# Fitting a Small Helical Binder to a Greasy Groove with a Charged Rim

The surface considered here poses a mixed chemical problem. Greasy side chains from a helix and a neighboring strand lie side by side, and acidic residues surround them. A binder must cover the greasy part with side chains of the right size and shape, yet stay compatible with the charge around it. The protein is a DUF3303 domain-containing protein from Actinomycetota, and the binder is a 91-residue helical minibinder.

Target sequence: MADSVLLFGWGVPIPGRETKALQVFGEAVEYFARLERDGRIEGMEPMLLEEHGGDLGGFFLIRGDHDGLAGLRGDDEFQRMVARAGLVVSNVGVVAGMTGERLQRLMAMWQEQVAELAEPAAMTAHA

Starting binder sequence: MDADYLVEEFGLSPDEAELFLEMYENAEYLFVVLRRNGKSKESIDRIFDSFFAFMFRMIRRQFDRRRYRRLSRVLREFRRFFDRLIERFAR

In silico complex, binder last:
Amino acid sequence: MADSVLLFGWGVPIPGRETKALQVFGEAVEYFARLERDGRIEGMEPMLLEEHGGDLGGFFLIRGDHDGLAGLRGDDEFQRMVARAGLVVSNVGVVAGMTGERLQRLMAMWQEQVAELAEPAAMTAHA
Amino acid sequence: MDADYLVEEFGLSPDEAELFLEMYENAEYLFVVLRRNGKSKESIDRIFDSFFAFMFRMIRRQFDRRRYRRLSRVLREFRRFFDRLIERFAR
């Protein structure tokens, strides 16, 4: 089960480059389909948002494990795809997120830190 | 599929036919790629929903409302054609 995501987001096609944006969308889908086939990601879901006046118009939600997706972000082919997207759509950005067990571990760690900071400094215990 | 077929079959202008041919060819490429990579019927259908939504938005932004209304009908016919392809080859 995936414990991490990348959100590969964009705004809108740059005026005059709409057909190229369509082409790049298909290239990206092909690329992520290969990554999924090769086991480098667990899947990719494209999403288009309803128009809402904000900067995000659509995104690819890419699922995988933390180390795999971190490595992907440093991959030359991935970085070339990001650059290529930026030439045809506005506001391209890639942001990592966490889910599942990784998110649960983060929540547990936060609860532990909240508890530790609430204790008086003179009473920090070592079992 | 070529531009002359699109002009005759759908009543498109030559410029509209060229645009729609590019859209068709990109959709066809995408279908071939997704099949080649072993994607399920359900997965192909969901990806095509997003791909066609992108194309609908593209023509909505390029054309006035009357023209968009007409052209979107053609794009819906393209979607139905690919629905039949997905059904035929995803069994």

None of the binders described here was ever made or tested in a laboratory; the structures are computed models, and the effects on binding are predictions.

Two binder helices did most of the work. Helix 2 lay along the target helix that carries Thr19, Leu22, Val29 and Glu30. Helix 3 reached from that helix to the target's strand residues Pro46 and Leu48, and its arginines faced Glu45 and Glu51. The starting design was the first current lead, and every step was compared with the lead of its moment.

## Around the target's Leu22 and its acidic neighbors

Step 1 made the change Met23 to Ile on binder helix 2. Met23 had packed against the target's Leu22. The new version was predicted to diminish binding, so the current lead stayed. Ile23 made only slight contact with Leu22, and the binder's Phe54 lost its contact with the target's Ala21. The likely reason is that the shorter, branched side chain covered less of the greasy surface.

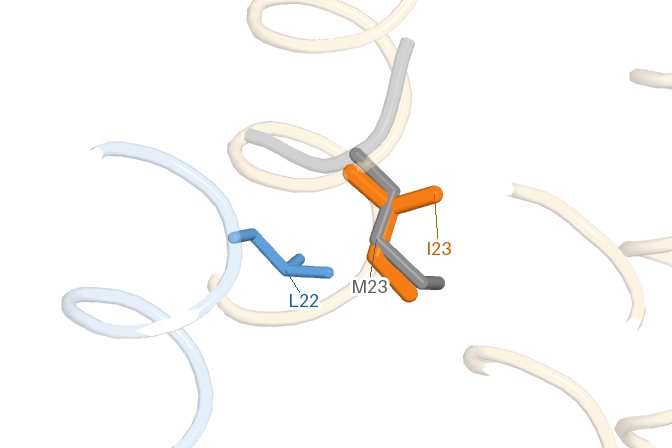
Met23 to Ile near the target's Leu22, with the old side chain in gray, the new one in orange and the target in blue. Throughout, dashed lines are the polar contacts of just the one model drawn; the text follows the consensus of the predictions, so the two can differ.

Step 2 made the change Arg46 to Lys on helix 3. Arg46 had formed a salt bridge with the target's Glu45. Binding was predicted to stay about the same, and the lead was kept. Lys46 held no lasting contact with the target, although it kept the positive charge. This suggests that the salt bridge added little to the predicted affinity.

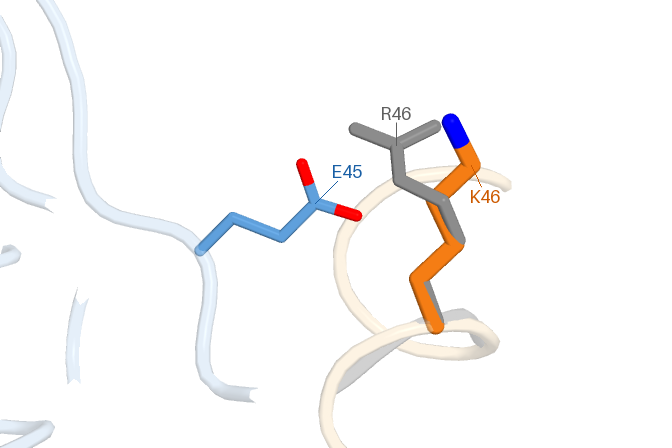
Arg46 to Lys, shown beside the target's Glu45.

Step 3 made the change Gln62 to Lys, farther along helix 3, where Gln62 had rested against the target's Glu18. The model expected essentially no difference in affinity, and the lead did not change. Lys62 settled into no stable contact, despite its charge being opposite to that of Glu18. The position was probably too loosely engaged for the swap to matter.

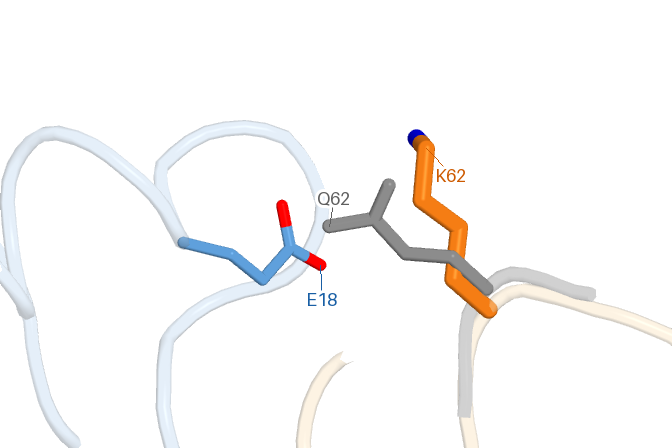
Gln62 to Lys, shown with the target's Glu18.

Step 4 combined two helix 3 changes, Met55 to Gln and Arg61 to Tyr. Met55 had packed on the target's Leu22, while Arg61 had formed a salt bridge with the target's Glu51. The pair was expected to be a weaker binder than the current lead, which remained in place. Gln55 still touched Leu22, and Tyr61 replaced the salt bridge with a hydrogen bond to Glu51. A polar group against leucine and the loss of a positive charge are both plausible costs, but the step cannot separate them.

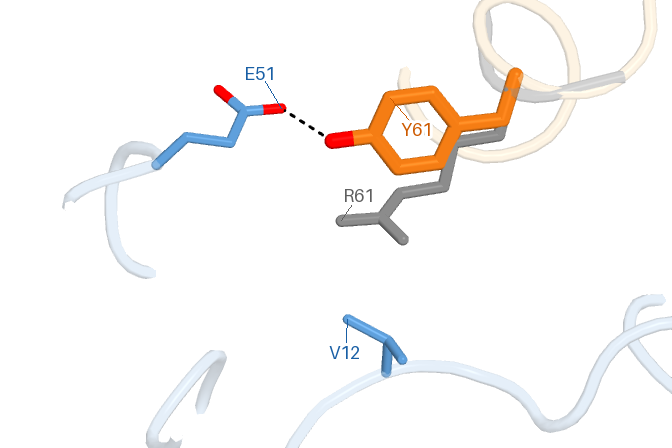
Arg61 to Tyr, with the target's Val12 and Glu51.

## Along helix 2 and across to the strand

Step 5 made the change Asn26 to Thr on helix 2. Asn26 had packed on the target's Leu22. This change was expected to reduce affinity, and the lead held. Thr26 scarcely reached Leu22, while the binder's Leu30 gained a contact with the target's Gly26. The smaller side chain probably gave up coverage that the new contact did not repay.

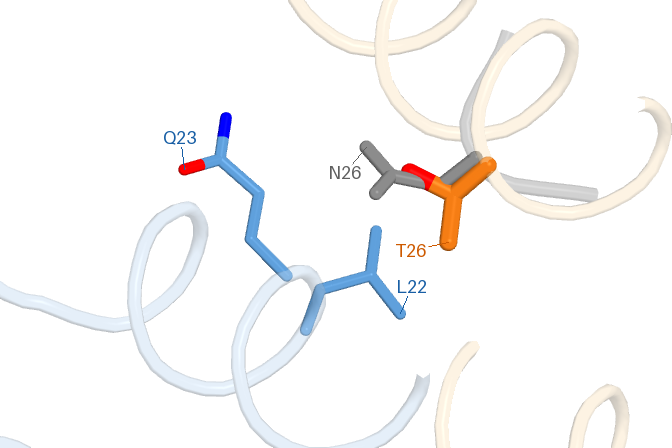
Asn26 to Thr, with the target's Leu22 and Gln23.

Step 6 joined Tyr29 to Ala on helix 2 with Phe54 to Glu on helix 3. Tyr29 had packed on the target's Glu30 and hydrogen-bonded to it; Phe54 had sat against the target's Pro13, Ala21 and Leu22. Together they were predicted to diminish binding severely, leaving the lead unchanged. Ala29 had no lasting contact. Glu54 lay against Pro13, Leu22 and Leu48, and elsewhere the binder's Asn26 lost Leu22 and its Arg61 lost the salt bridge with Glu51. Placing a charged group among greasy residues is a likely part of the cost, though the loss of Tyr29 may have contributed as well.

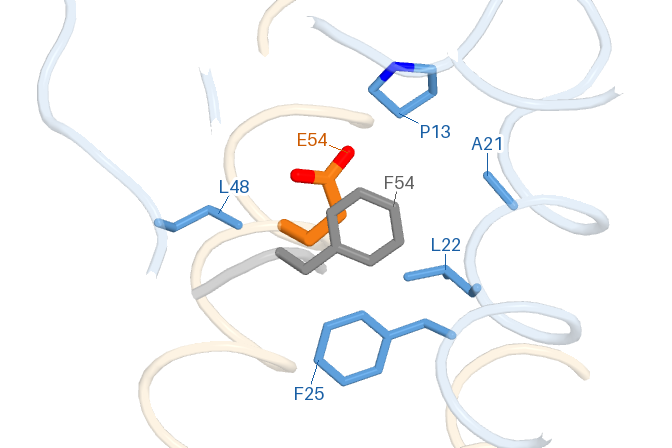
Phe54 to Glu among the target's Pro13, Ala21, Leu22, Phe25 and Leu48.

Step 7 made the change Arg57 to Val on helix 3. Arg57 had packed on the target's Leu48, and its side chain had hydrogen-bonded to the backbone of Leu49. Predicted binding came out about level with the lead, which was retained. Val57 only grazed Pro13 and Leu48, and the binder's Arg61 lost its salt bridge with Glu51, but the binder's Ala53 now packed on Leu48. That new greasy contact may have offset the losses.

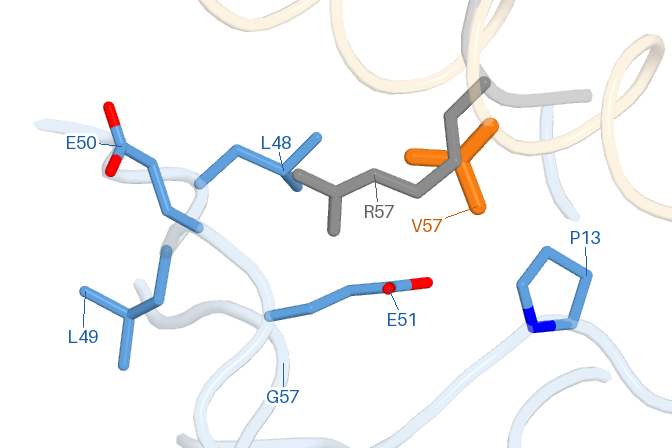
Arg57 to Val, with nearby target residues including Pro13, Leu48, Leu49 and Glu51.

Step 8 paired Glu22 to Met on helix 2 with Arg60 to Val on helix 3. Glu22 had packed on the target's Thr19, and Arg60 had formed a salt bridge with the target's Glu51. The double change was expected to be a far weaker binder, and the lead stood. The model gave no trustworthy placement of this binder, so its new contacts cannot be read. Losing the positive charge opposite Glu51 may have hurt, but neither change was tested alone.

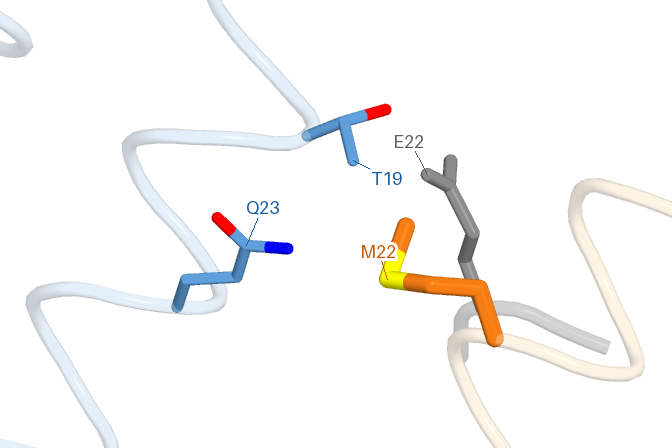
Glu22 to Met, with the target's Thr19 and Gln23.

## Around the target's Phe25 and Val29

Step 9 combined Phe51 to Val and Arg61 to Thr, both on helix 3. Phe51 had packed on the target's Leu22 and Phe25, and Arg61 had formed its salt bridge with Glu51. The combination was predicted to diminish binding, and the lead was not replaced. Val51 kept Phe25 but lost Leu22, while Thr61 only brushed the target's Glu18. The smaller greasy side chain and the missing charge could each have contributed.

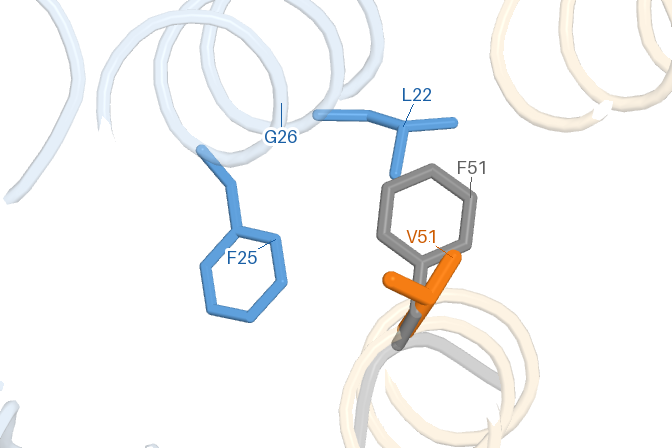
Phe51 to Val, with the target's Leu22, Phe25 and Gly26.

Step 10 joined Leu34 to Ile on helix 2 with Gln62 to Glu on helix 3. Leu34 had packed on the target's Val29, and Gln62 on the target's Glu18. Affinity was expected to be reduced, so the lead carried on. Ile34 made only marginal contact with Val29, and Glu62 placed a second negative charge near Glu18. The binder's Tyr29 gained the target's Gly26, but its Arg60 lost the salt bridge with Glu51. Repulsion between like charges is one plausible cause, and weaker coverage of Val29 is another.

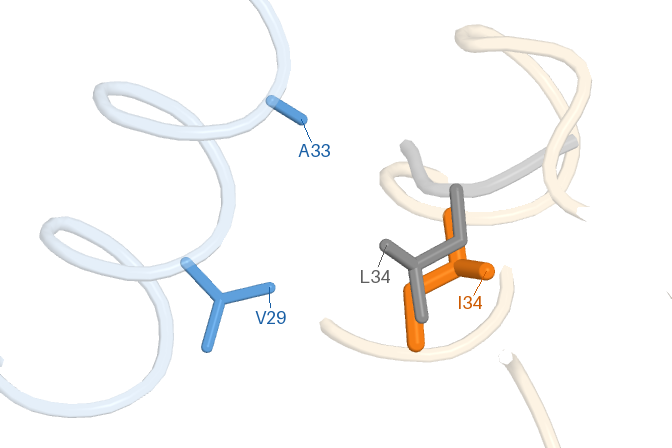
Leu34 to Ile, with the target's Val29 and Ala33.

Step 11 made the change Met55 to Phe on helix 3, where Met55 had packed on the target's Leu22. The result was expected to be a much weaker binder, and the lead remained. Yet Phe55 touched more of the target, namely Glu18, Thr19 and Leu22, and the binder's Arg36 gained a salt bridge with the target's Glu30. The contacts therefore do not explain the loss; one possibility is that the bulky, rigid ring fitted poorly where flexible methionine had been.

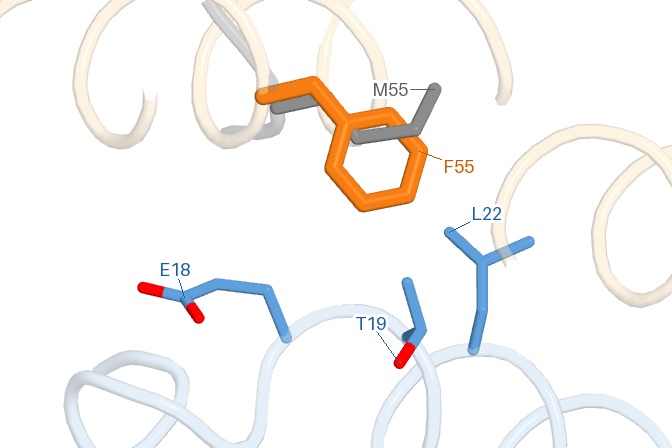
Met55 to Phe, with the old binder laid onto the new pose beside the target's Glu18, Thr19 and Leu22.

Step 12 paired Leu19 to Met with Leu30 to Tyr, both on helix 2. Leu19 had made only slight contact with the target's Thr19, whereas Leu30 had packed on the target's Val29. The pair was predicted to diminish binding drastically, and the lead was kept. No reliable placement emerged, so the contacts offer no explanation. The larger, more polar tyrosine may have suited the space near Val29 poorly, but the effect of Met19 is unknown.

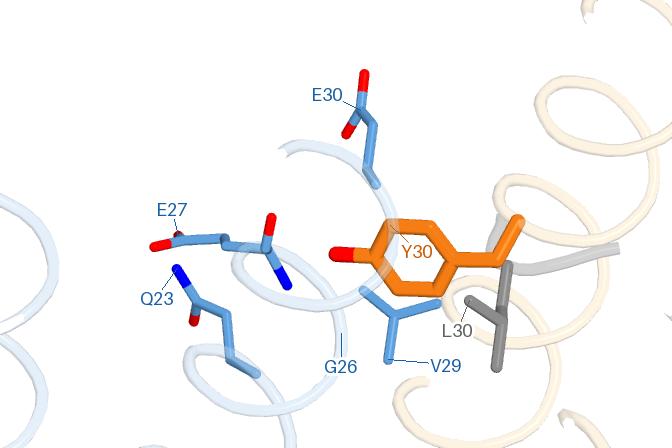
Leu30 to Tyr, with target residues including Gly26, Val29 and Glu30.

Step 13 combined Lys39 to Pro, in the loop after helix 2, with Phe51 to Leu on helix 3. Lys39 had formed a salt bridge with the target's Glu36, and Phe51 had packed on Leu22 and Phe25. Affinity was expected to be greatly reduced, and the lead was unchanged. The model could not place this binder dependably. Proline removed a positive charge and leucine removed an aromatic ring, and the step does not show which mattered more.

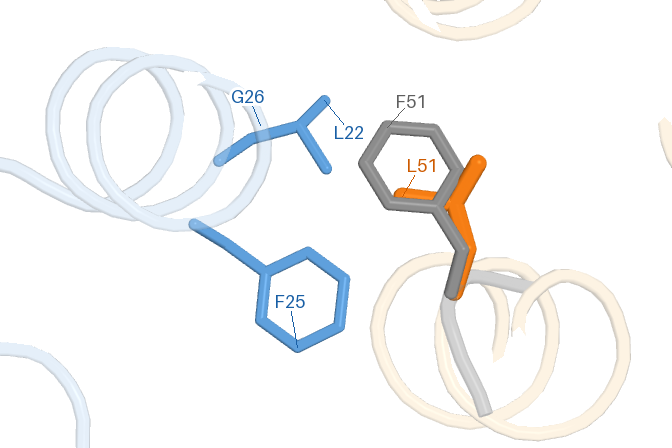
Phe51 to Leu, with the target's Leu22, Phe25 and Gly26.

## From Phe25 to the target's strand

Step 14 made the change Phe51 to Tyr, at the helix 3 position that touched the target's Leu22 and Phe25. Binding was predicted to hold steady, and the lead was retained. Tyr51 kept both contacts, and its side chain added a hydrogen bond to the backbone of Leu22. Preserving the aromatic ring probably preserved most of what the position offered.

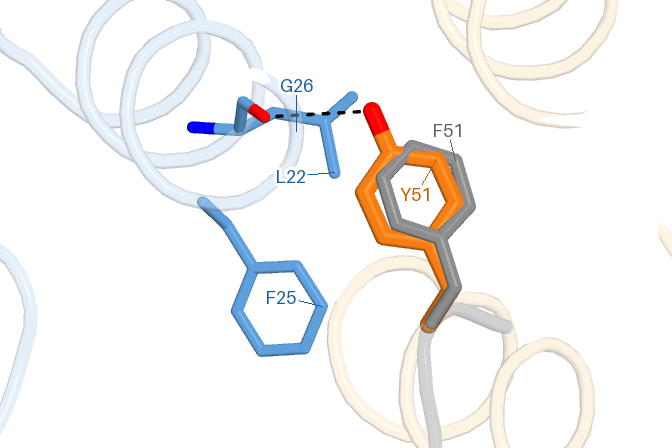
Phe51 to Tyr, with the target's Leu22, Phe25 and Gly26.

Step 15 combined Ala53 to Leu on helix 3 with Ala90 to Phe on helix 4. Ala53 had made slight contact with the target's Leu48, and Ala90 had no stable contact. The pair was predicted to boost binding and became the current lead. Leu53 packed on Leu48, while Phe90 still held no lasting contact with the target. The larger greasy side chain at position 53 is the likelier source of the gain, although the two changes were never separated.

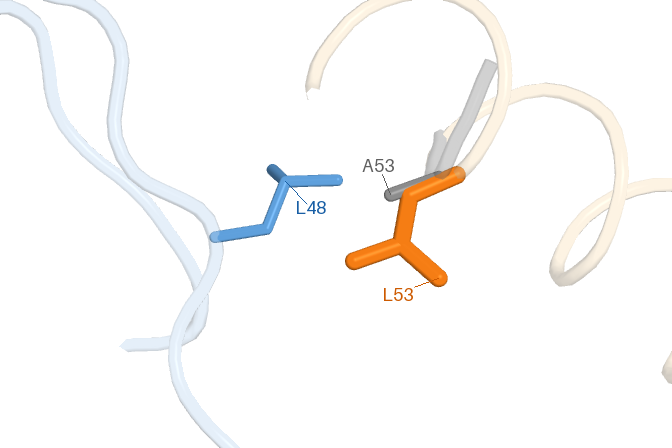
Ala53 to Leu, reaching toward the target's Leu48.

Step 16 started from that new lead and made the change Phe51 to Met. Phe51 still packed on the target's Leu22 and Phe25. The variant was expected to be a weaker binder, so the lead with Leu53 and Phe90 stayed. Met51 kept Phe25 but lost Leu22, and the binder's Phe54 lost contacts with Phe25 and Leu48. Without the aromatic ring, the greasy surface was probably less well covered.

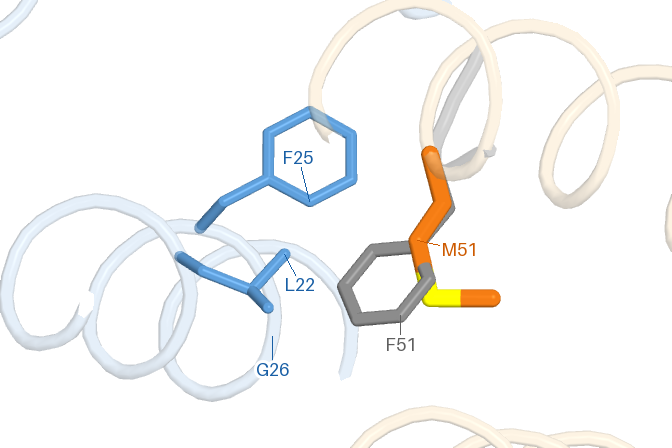
Phe51 to Met, with the target's Leu22, Phe25 and Gly26.

Step 17 made the change Ser50 to Val on helix 3. Ser50 had packed on the target's Pro46, and its side chain had hydrogen-bonded to that residue's backbone. This change was expected to enhance affinity, and it was carried forward as the current lead. Val50 packed on Phe25, Pro46, Met47 and Leu48. The binder's Met58 also gained Leu22, while its Phe54 lost Phe25. A greasy side chain probably suited these neighbors better than a small polar one, even at the price of a hydrogen bond.

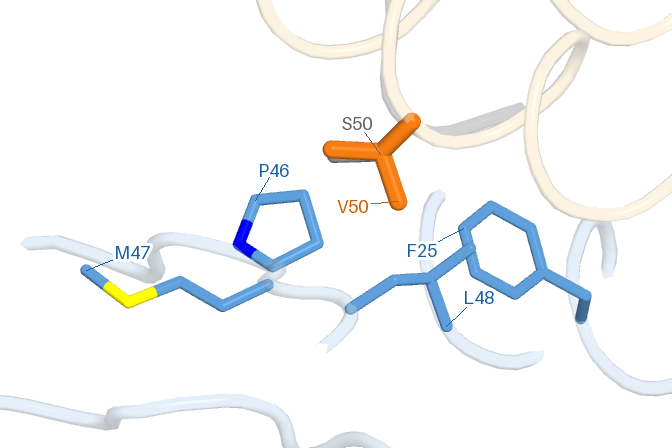
Ser50 to Val, with the target's Phe25, Pro46, Met47 and Leu48.

## What this target wants from a binder

The best design overall was the one from step 17, which carried Val50, Leu53 and Phe90. It was predicted to bind far better than the starting design.

Final binder sequence: MDADYLVEEFGLSPDEAELFLEMYENAEYLFVVLRRNGKSKESIDRIFDVFFLFMFRMIRRQFDRRRYRRLSRVLREFRRFFDRLIERFFR

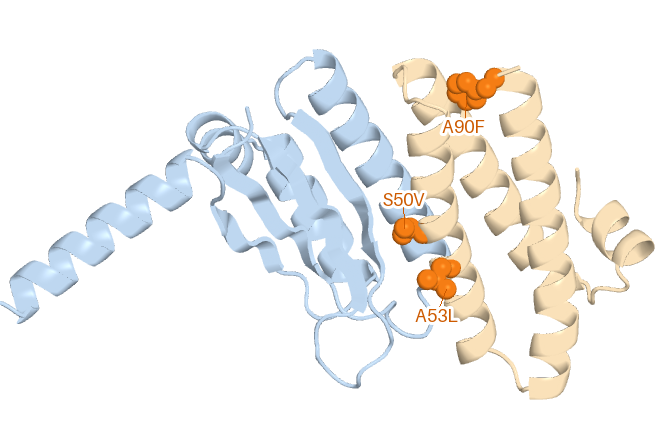
The whole final complex, with the target in pale blue, the binder in pale orange and the changed side chains as orange spheres.

The predictions favor a greasy face on helix 3. Position 50 favored valine over serine against Phe25 and the strand. Position 53 probably favors leucine against Leu48, with the caveat that Phe90 arrived alongside it. Position 51 favors an aromatic ring: tyrosine matched phenylalanine, methionine was worse, and valine and leucine fared badly in combinations. Position 55 favors methionine over phenylalanine, so extra contact alone is no guarantee of a gain.

On helix 2, methionine at 23 and asparagine at 26 were preferred to the smaller or branched alternatives tried. Leu30 and Leu34 cover Val29, and keeping them is the cautious choice, since they were changed only in pairs that did worse.

Charge calls for more reserve. Arginines at 60 and 61 suit acidic Glu51, but their individual value remains unsettled. Positions 46, 57 and 62 tolerated the single changes tried. What the predictions advise against is shrinking the greasy contacts, and probably also placing negative charge among them or beside Glu18.